The target is YukD from Acetatifactor, possibly a single domain of it: MAANKAIITLNLVSMGISHDLEVPLDISANELCAALFQRYMPDRDSDVQQYYLKSERPIALLRGERTLREYGLRDGSVINITR

The starting binder is a nanobody, numbered sequentially along its chain: QVQLQESGGGLVQAGGSLRLSCAASGNSISSYDVGWYRQAPGKERELVASITTGGSTNYADSVKGRFTISRDNAKNTVYLQMNSLKPEDTAVYYCAAGPPGLSNLKFGIRLRPKYWGQGTQVTVSS

In silico complex, binder last:
């Protein structure tokens, strides 16, 4: 049975902080961005968009309505919050 | 850096109770959100209960009303009181600790805690 979730590493590069996350693979990149930016970039709701999620394994800019599964995220993928 | 050790597991008949303890060493548990996880053979590890640094708790639907998580920062220990146990509760139970505030991310996204205990077996017989 295909996995519904993945364990990924989240890097907050500007803060030097790294967390491991369990993410559902059937959510969209927009949903992932919304959750992470709301939690880690609280002023984002009041500002022009200034942050992006860039993955590794595979390398991609995570945006839009494609799901994390469609992007190919899996156990061991890395997500970087960057400007 | 914190080290976690679970205790209190064992064999119990259905309907019975157990209290699990998670003793922390090397650092204060008061700075961490703590969760109890369980893993039955052939199944994925699942979050059962969590407690924040501020004392707010959350429970999986399958254990609500039966399990209670608590923390005692003076003893550097977190507890899981398990009542009305069912055979389906049979699993290895793990205590885990991680940064505050991440267990409530939207869309089912969850922080995976950095520090894990070695686990304690709970077996519920009919």
């Amino acid at each position: 049975m295909a996995a519904n979730k993945a364990i990924i590493t989240l890097n907050l590069v500007s803060m030097g902080i790294s967390h491991d996350l369990e993410v559902p693979l059937d959510i969209s990149a927009n949903e992932l961005c919304a959750a992470l930016f709301q939690r880690y970039m609280p002023d984002r709701d009041s500002d022009v968009q200034q942050y992006y999620l860039k993955s590794e394994r595979p390398i991609a800019l995570l945006r839009g309505e494609r799901t994390l599964r469609e992007y190919g995220l899996r156990d061991g993928s890395v997500i970087n919050i960057t400007r | 850096q914190v080290q976690l050790q679970e205790s209190g597991g064992g064999l119990v008949q259905a309907g019975g109770s157990l209290r699990l303890s998670c003793a922390a060493s090397g650092n204060s548990i008061s700075s961490y959100d703590v969760g109890w996880y369980r893993q039955a053979p052939g199944k994925e590890r699942e979050l059962v209960a969590s407690i924040t640094t501020g004392g707010s708790t959350n429970y999986a639907d399958s254990v609500k009303g039966r399990f209670t998580i608590s923390r005692d920062n003076a003893k550097n220990t977190v507890y899981l009181q398990m009542n009305s146990l069912k055979p389906e509760d049979t699993a290895v139970y793990y205590c885990a600790a991680g940064p505050p505030g991440l267990s409530n991310l939207k869309f089912g996204i969850r922080l995976r805690p950095k520090y894990w205990g070695q686990g304690t077996q709970v077996t519920v017989s009919s």

All structures and binding outcomes here are computed predictions, and none comes from an assay.

## Mutant 1

I109V+R110K+L111V alters the binder's CDR3 loop. I109 contacts target V23, I27 and L32, and L111 contacts target H19 and L21. R110 hydrogen-bonds backbone to backbone with target E22, near the like-charged target K5.

The swaps likely make the binder tighter than the starting design, and the mutant becomes the incumbent. V109 retains only V23, K110 and V111 keep their predecessors' partners, and binder K106 gains target A35. Shorter side chains may seat the loop better against the target strand, though no swap is isolated.

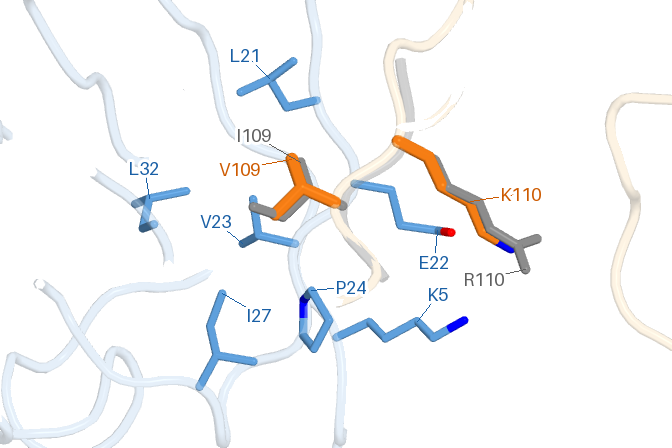
I109V and R110K near target K5, E22 and V23, with old side chains gray, new ones orange and target residues blue. Each close-up shows one of several predicted models, with close polar atoms joined by dashes; a bond that most other predictions lack is treated as absent in the text.

## Mutant 2

S103D+V109N replaces a serine hydrogen-bonded to target R39 and a valine resting on target V23.

If the pair is introduced, the predicted verdict is severe impairment, with no reliable binding mode. Aspartate could in principle pair with R39, but asparagine brings a polar amide to a nonpolar contact, a plausible cost.

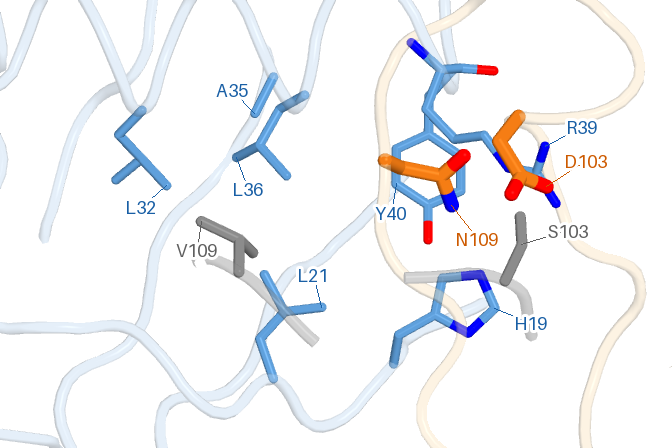
S103D and V109N overlaid on the incumbent's pose, near target L21, L32 and R39.

## Mutant 3

In G101A+F107K, the glycine only grazes target R39 and Y40, while the phenylalanine lies against target I27 and E31.

The swaps leave a predicted weaker binder. A101 now packs with R39 and Y40, and K107 keeps both neighbors while forming a salt bridge to E31. However, binder K106 loses target A35, and binder R112 loses its packing with target E22. The exposed salt bridge may not repay these losses.

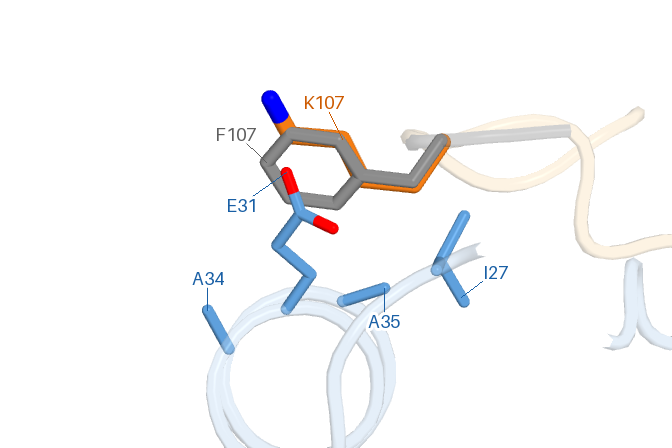
F107K beside target I27 and E31.

## Mutant 4

P99R+G108H changes a proline touching target H19 and a glycine at the fringe of target E22 and P24.

The pair likely makes the binder far looser than the incumbent, and no dependable complex emerges. Proline restricts the backbone and glycine permits unusual turns, so either replacement could disturb the loop's shape.

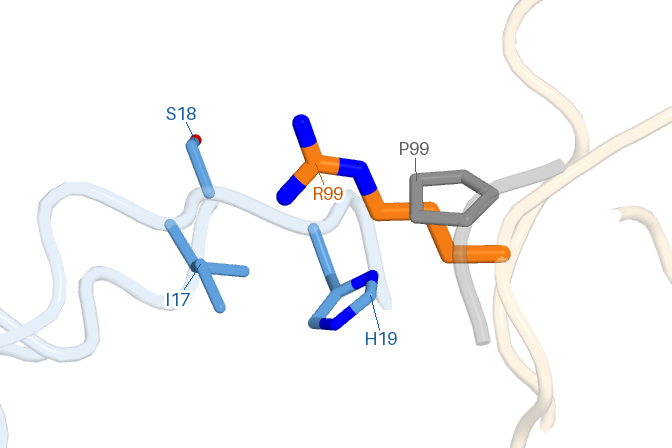
P99R near target I17, S18 and H19.

## Mutant 5

L105H+F107L+R112F replaces a leucine against target R39 and the phenylalanine against target I27 and E31. R112 lies over target I7, D20 and E22, with a backbone hydrogen bond to D20.

With these swaps, the predicted verdict is impairment. H105 makes no lasting contact, L107 loses I27, and binder K106 loses target A35. F112 keeps the arginine's contacts and adds target L21, while binder L102 reaches R39. The losses around the target's helix probably outweigh these gains.

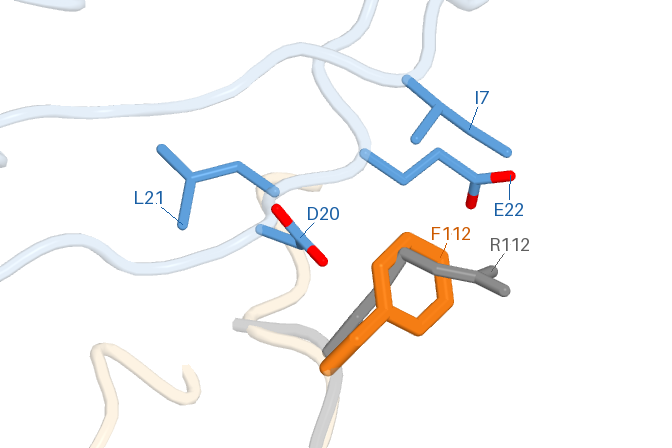
R112F among target I7, D20, L21 and E22.

## Mutant 6

K106P+V109I+K110P alters a lysine that touches target A35 and hydrogen-bonds to target Q38, the valine on target V23, and the lysine whose backbone pairs with target E22.

The result is a much weaker binder by prediction, without a credible docked position. Isoleucine at 109 is tolerated in the starting design, so the prolines are more suspect. Proline lacks an amide hydrogen and could break the backbone pairing at 110.

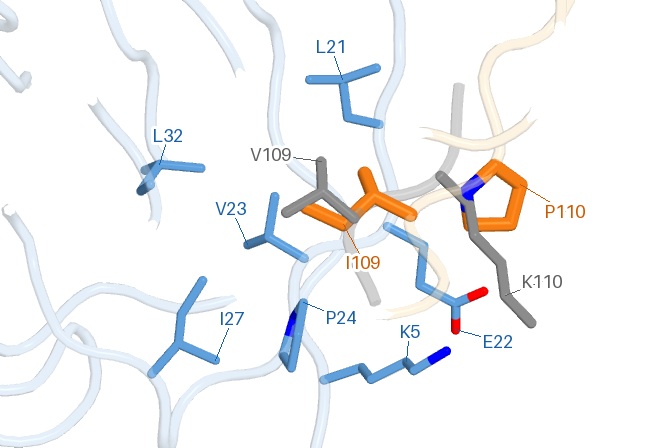
V109I and K110P near target K5, E22 and V23.

## Mutant 7

L105W+G108A+R112K changes the leucine on target R39, the glycine skirting target E22 and P24, and the arginine over target I7, D20 and E22.

The swaps likely loosen binding greatly, and the binder finds no settled placement. Tryptophan may crowd the helix, or alanine may strain a turn that needs glycine. The effects cannot be separated.

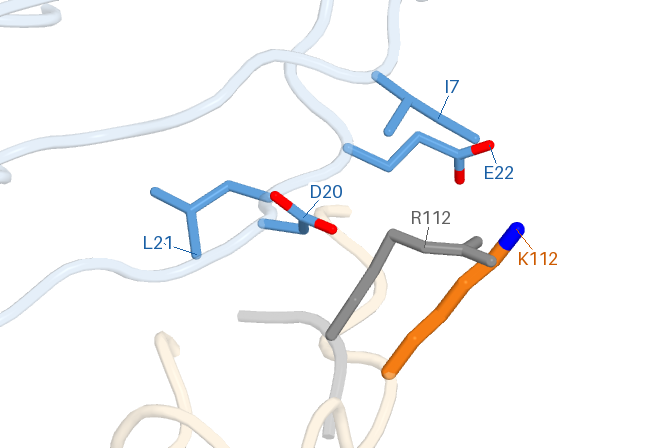
R112K beside target I7, D20 and E22.

## Mutant 8

L105M+V111H+R112K again involves the leucine on target R39 and the arginine paired with target D20, now with the valine against target H19 and L21.

If these are introduced, heavy impairment is expected, and the modelled complex is unreliable. A polar ring at 111 may fit poorly against L21. R112K also appears in mutant 7, so it could contribute to both losses.

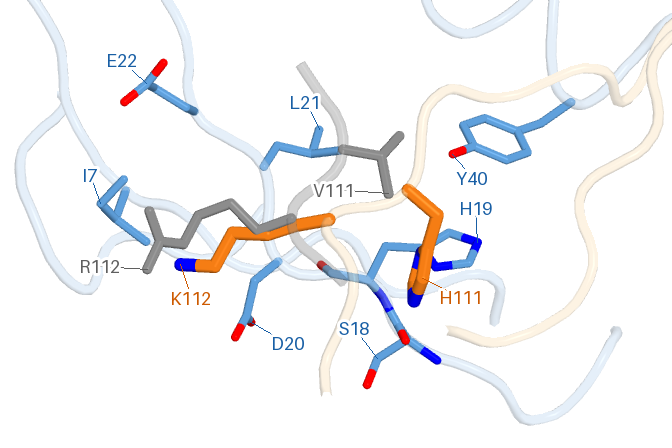
V111H and R112K overlaid on the incumbent's pose, near target H19, D20 and L21.

## Mutant 9

P99V+K110I+V111A replaces the proline on target H19, the lysine paired with target E22, and the valine on target H19 and L21.

The swaps leave a far weaker predicted binder with no trustworthy orientation. Isoleucine can still make backbone hydrogen bonds, so the likelier costs are thinner packing from alanine and the loss of proline's rigidity.

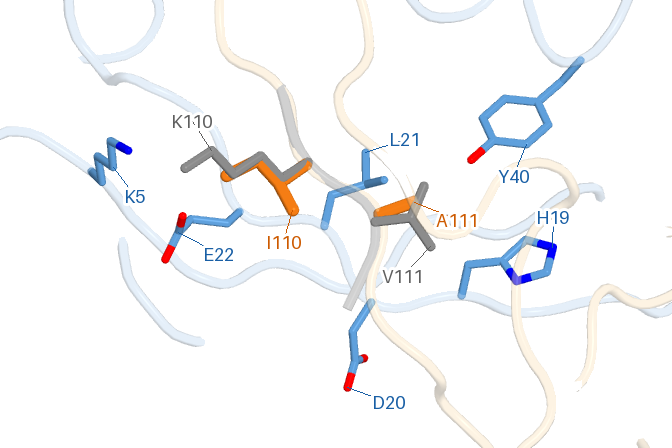
K110I and V111A near target H19, L21 and E22.

## Mutant 10

F107L+G108R alters the ring against target I27 and E31 and the adjacent glycine, which brushes target E22 and P24.

Binding is likely much looser than the incumbent's, and no convincing complex forms. L107 is compatible with a docked binder in mutant 5, whereas every replacement of G108 accompanies a lost binding mode. This suggests that the turn needs glycine.

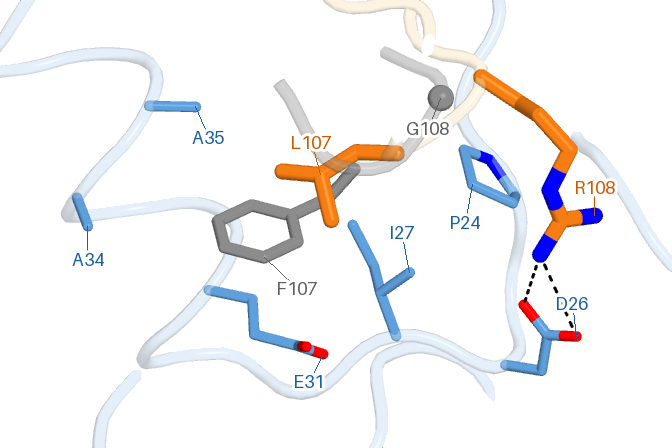
F107L and G108R near target P24, I27 and E31.

## Mutant 11

K106V+R112I replaces two positively charged residues. K106 touches target A35 and hydrogen-bonds to target Q38, while R112 covers target I7, D20 and E22.

The predicted verdict is improvement, and this mutant becomes the incumbent. V106 keeps A35 but gives up Q38. I112 preserves the arginine's contacts, including the D20 backbone bond, and adds target L21. Binder G101, S103 and N104 gain backbone hydrogen bonds to target R39. Branched nonpolar side chains may suit A35 and the strand surface, letting the loop settle around R39.

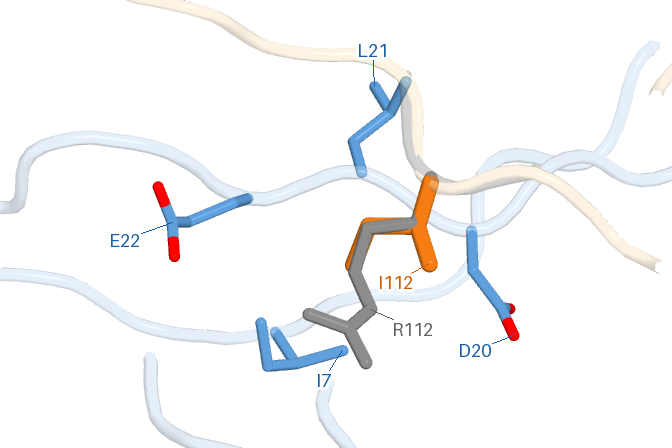
R112I among target I7, D20, L21 and E22.

## Mutant 12

F107N+V109W changes the phenylalanine on target I27 and E31 and the valine on target V23.

The pair leaves a binder predicted to be much weaker, with its placement unresolved. Asparagine offers I27 little nonpolar surface, and tryptophan may be too bulky for the space beside V23.

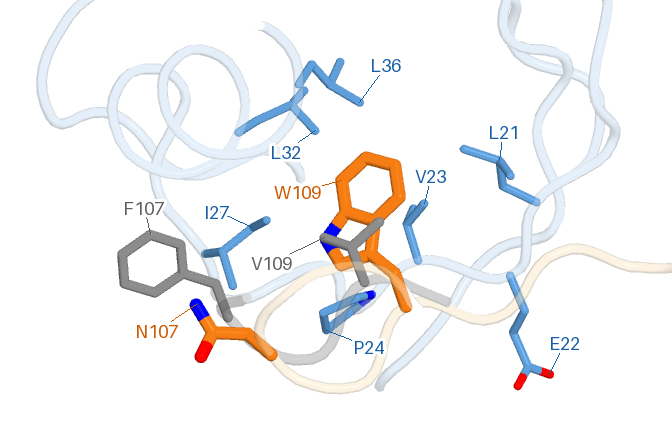
V109W and F107N near target V23, I27 and L32.

## Mutant 13

V111F+I112R enlarges the valine on target L21 and restores arginine where isoleucine covers target I7 and D20 through E22.

The swaps likely make the binder far looser, and no reliable binding mode remains. Earlier incumbents dock with R112, which points to phenylalanine crowding the strand, although the reversion may add to the cost.

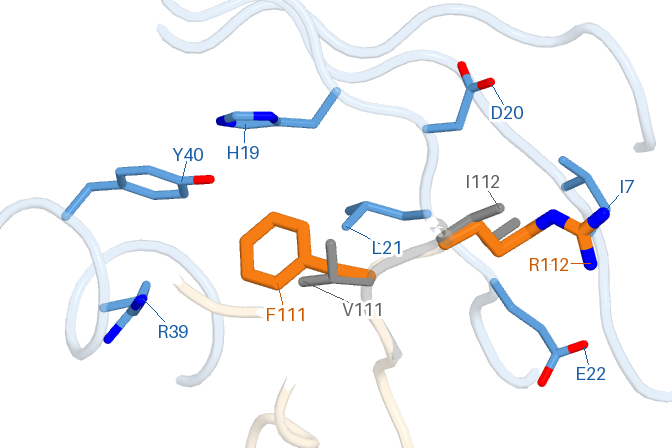
I112R and V111F near target I7, D20 and L21.

## Mutant 14

V109P+V111I replaces the valines that touch target V23 and L21, respectively.

If both are introduced, the predicted impairment is large, and the complex is poorly defined. Isoleucine is a modest change at a site that also accepts leucine. Proline is the likelier cause, as it could distort the backbone beside the bond to target E22.

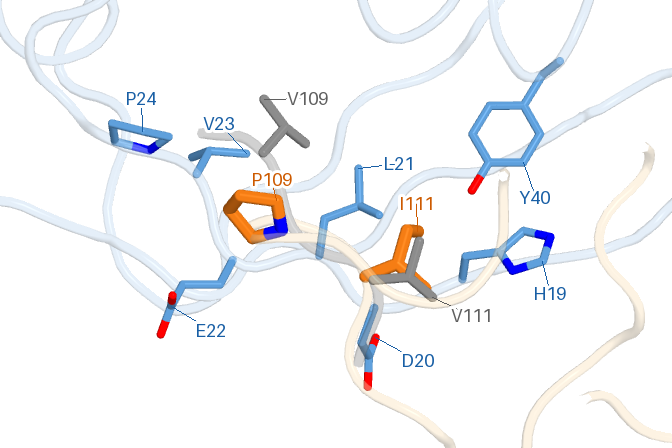
V111I and V109P overlaid on the incumbent's pose, near target L21, E22 and V23.

## Mutant 15

G101Y+F107H changes a glycine whose backbone hydrogen-bonds to target R39 and the phenylalanine against target I27 and E31.

The pair leaves a much stronger predicted binder, which becomes the incumbent. Y101 keeps the backbone bond and adds packing against R39, H107 retains both neighbors, and binder V109 gains target L21. Tyrosine's ring may stack with the arginine, while histidine offers a flat but more polar face to E31. Neither swap can be credited alone.

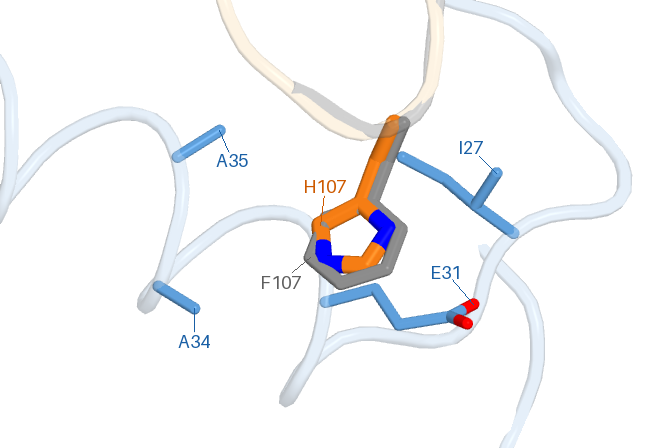
F107H beside target I27 and E31.

## Mutant 16

S103N+K110E replaces a serine bonded to target R39 through both backbone and side chain, and the lysine paired with target E22 near target K5.

Binding is likely far looser than the incumbent's. N103 has no persistent contact, and E110 keeps the backbone bond but sits near the like-charged E22. Binder P100 gains a backbone bond to R39, but binder N104 loses its own, and binder V109 leaves target L21. A disrupted R39 network and new repulsion probably outweigh relief near K5.

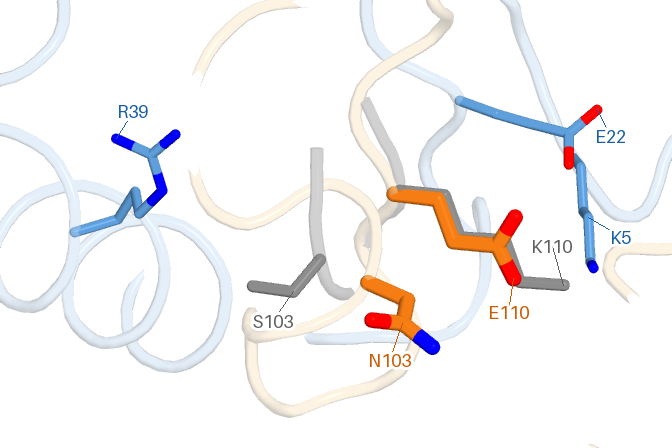
K110E and S103N with target K5, E22 and R39.

## Mutant 17

P99I+L105P alters the proline on target H19 and the leucine, which now lies against target A35, L36 and R39.

The expected verdict is severe impairment, with no dependable docking. Moving the proline may reshape the loop, and a short ring at 105 is unlikely to fill leucine's place on the helix.

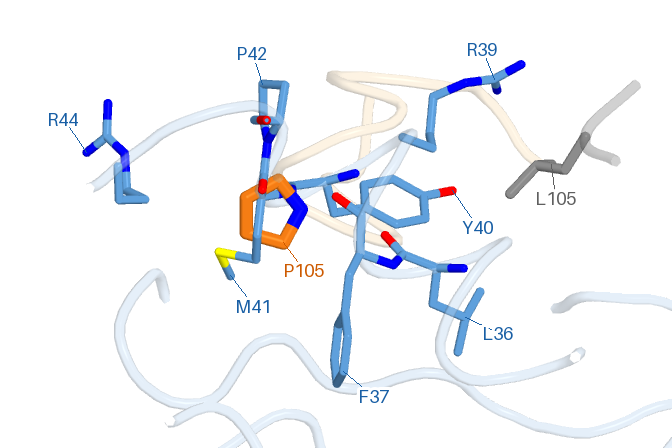
L105P overlaid on the incumbent's pose, near target L36, R39 and Y40.

## Mutant 18

L105R+I112L changes the leucine on target A35, L36 and R39 and the isoleucine over target I7 and D20 through E22.

The swaps leave a far weaker predicted binder. R105 holds no stable contact, and binder Y101 and S103 lose their hydrogen bonds to R39. L112 retains isoleucine's contacts, while binder K110 gains packing and a salt bridge with E22. The damage probably stems from placing a positive charge on a nonpolar patch beside R39.

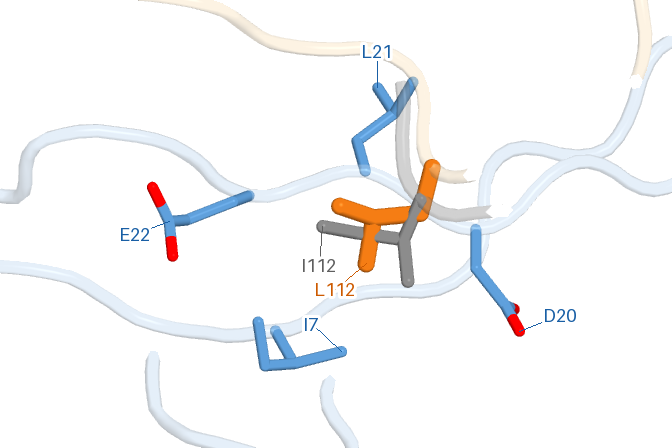
I112L among target I7, D20, L21 and E22.

## Mutant 19

Y101S+S103G+I112L replaces the tyrosine and serine that engage target R39, along with the isoleucine paired with target D20.

These swaps likely make the binder much looser. S101 still touches and hydrogen-bonds to R39, and L112 keeps its partners, but G103 disengages. Binder N104 loses its R39 bond as binder P100 gains one, binder L105 loses target L36, and binder V109 trades target L21 for L32. A looser grip around R39 is the probable cause.

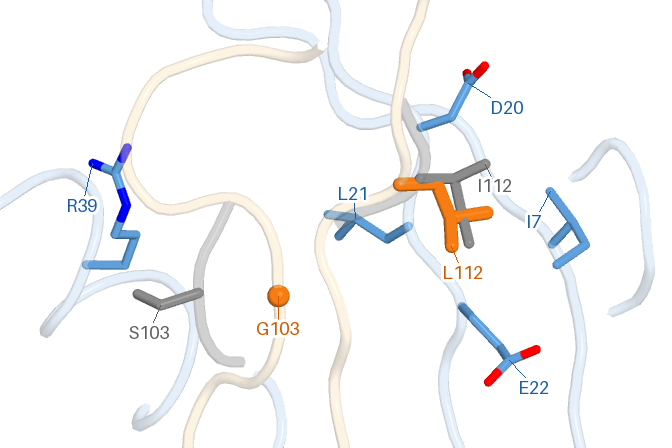
I112L and S103G near target I7, D20 and R39.

## Design and target preferences

Mutant 15 is the best design overall, with a confidently modelled interface and far better predicted binding than the start. It carries G101Y+K106V+F107H+I109V+R110K+L111V+R112I: QVQLQESGGGLVQAGGSLRLSCAASGNSISSYDVGWYRQAPGKERELVASITTGGSTNYADSVKGRFTISRDNAKNTVYLQMNSLKPEDTAVYYCAAGPPYLSNLVHGVKVIPKYWGQGTQVTVSS

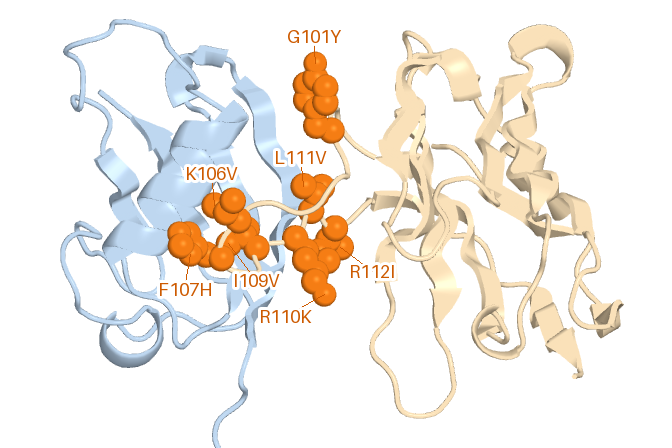
The final complex, with the target pale blue, the binder pale orange and side chains changed from the start as orange spheres.

The predictions favor a CDR3 that spans the target's H19–V23 strand and the neighboring helix, supported by a salt bridge from binder framework E44 to target K5. Along the strand, they favor binder backbone pairing from 110 to target E22 and from 112 to target D20, with compact nonpolar side chains at binder 109, 111 and 112.

At the helix, the favored binder surrounds target R39 with an aromatic Y101, a small hydroxyl-bearing S103 and the N104 backbone. Binder L105 and V106 supply nonpolar cover for target A35, and a ring at binder 107, histidine in the best design, meets target I27 and E31.

Because swaps always come in groups, each preference is an inference. The predictions favor keeping binder P99, S103, L105 and G108, since every mutant replacing one fares worse. They disfavor new prolines from 105 to 110, large rings or polar groups at 109 and 111, and a negative charge at 110. An added salt bridge does not appear to compensate for lost packing or a weakened hold on target R39.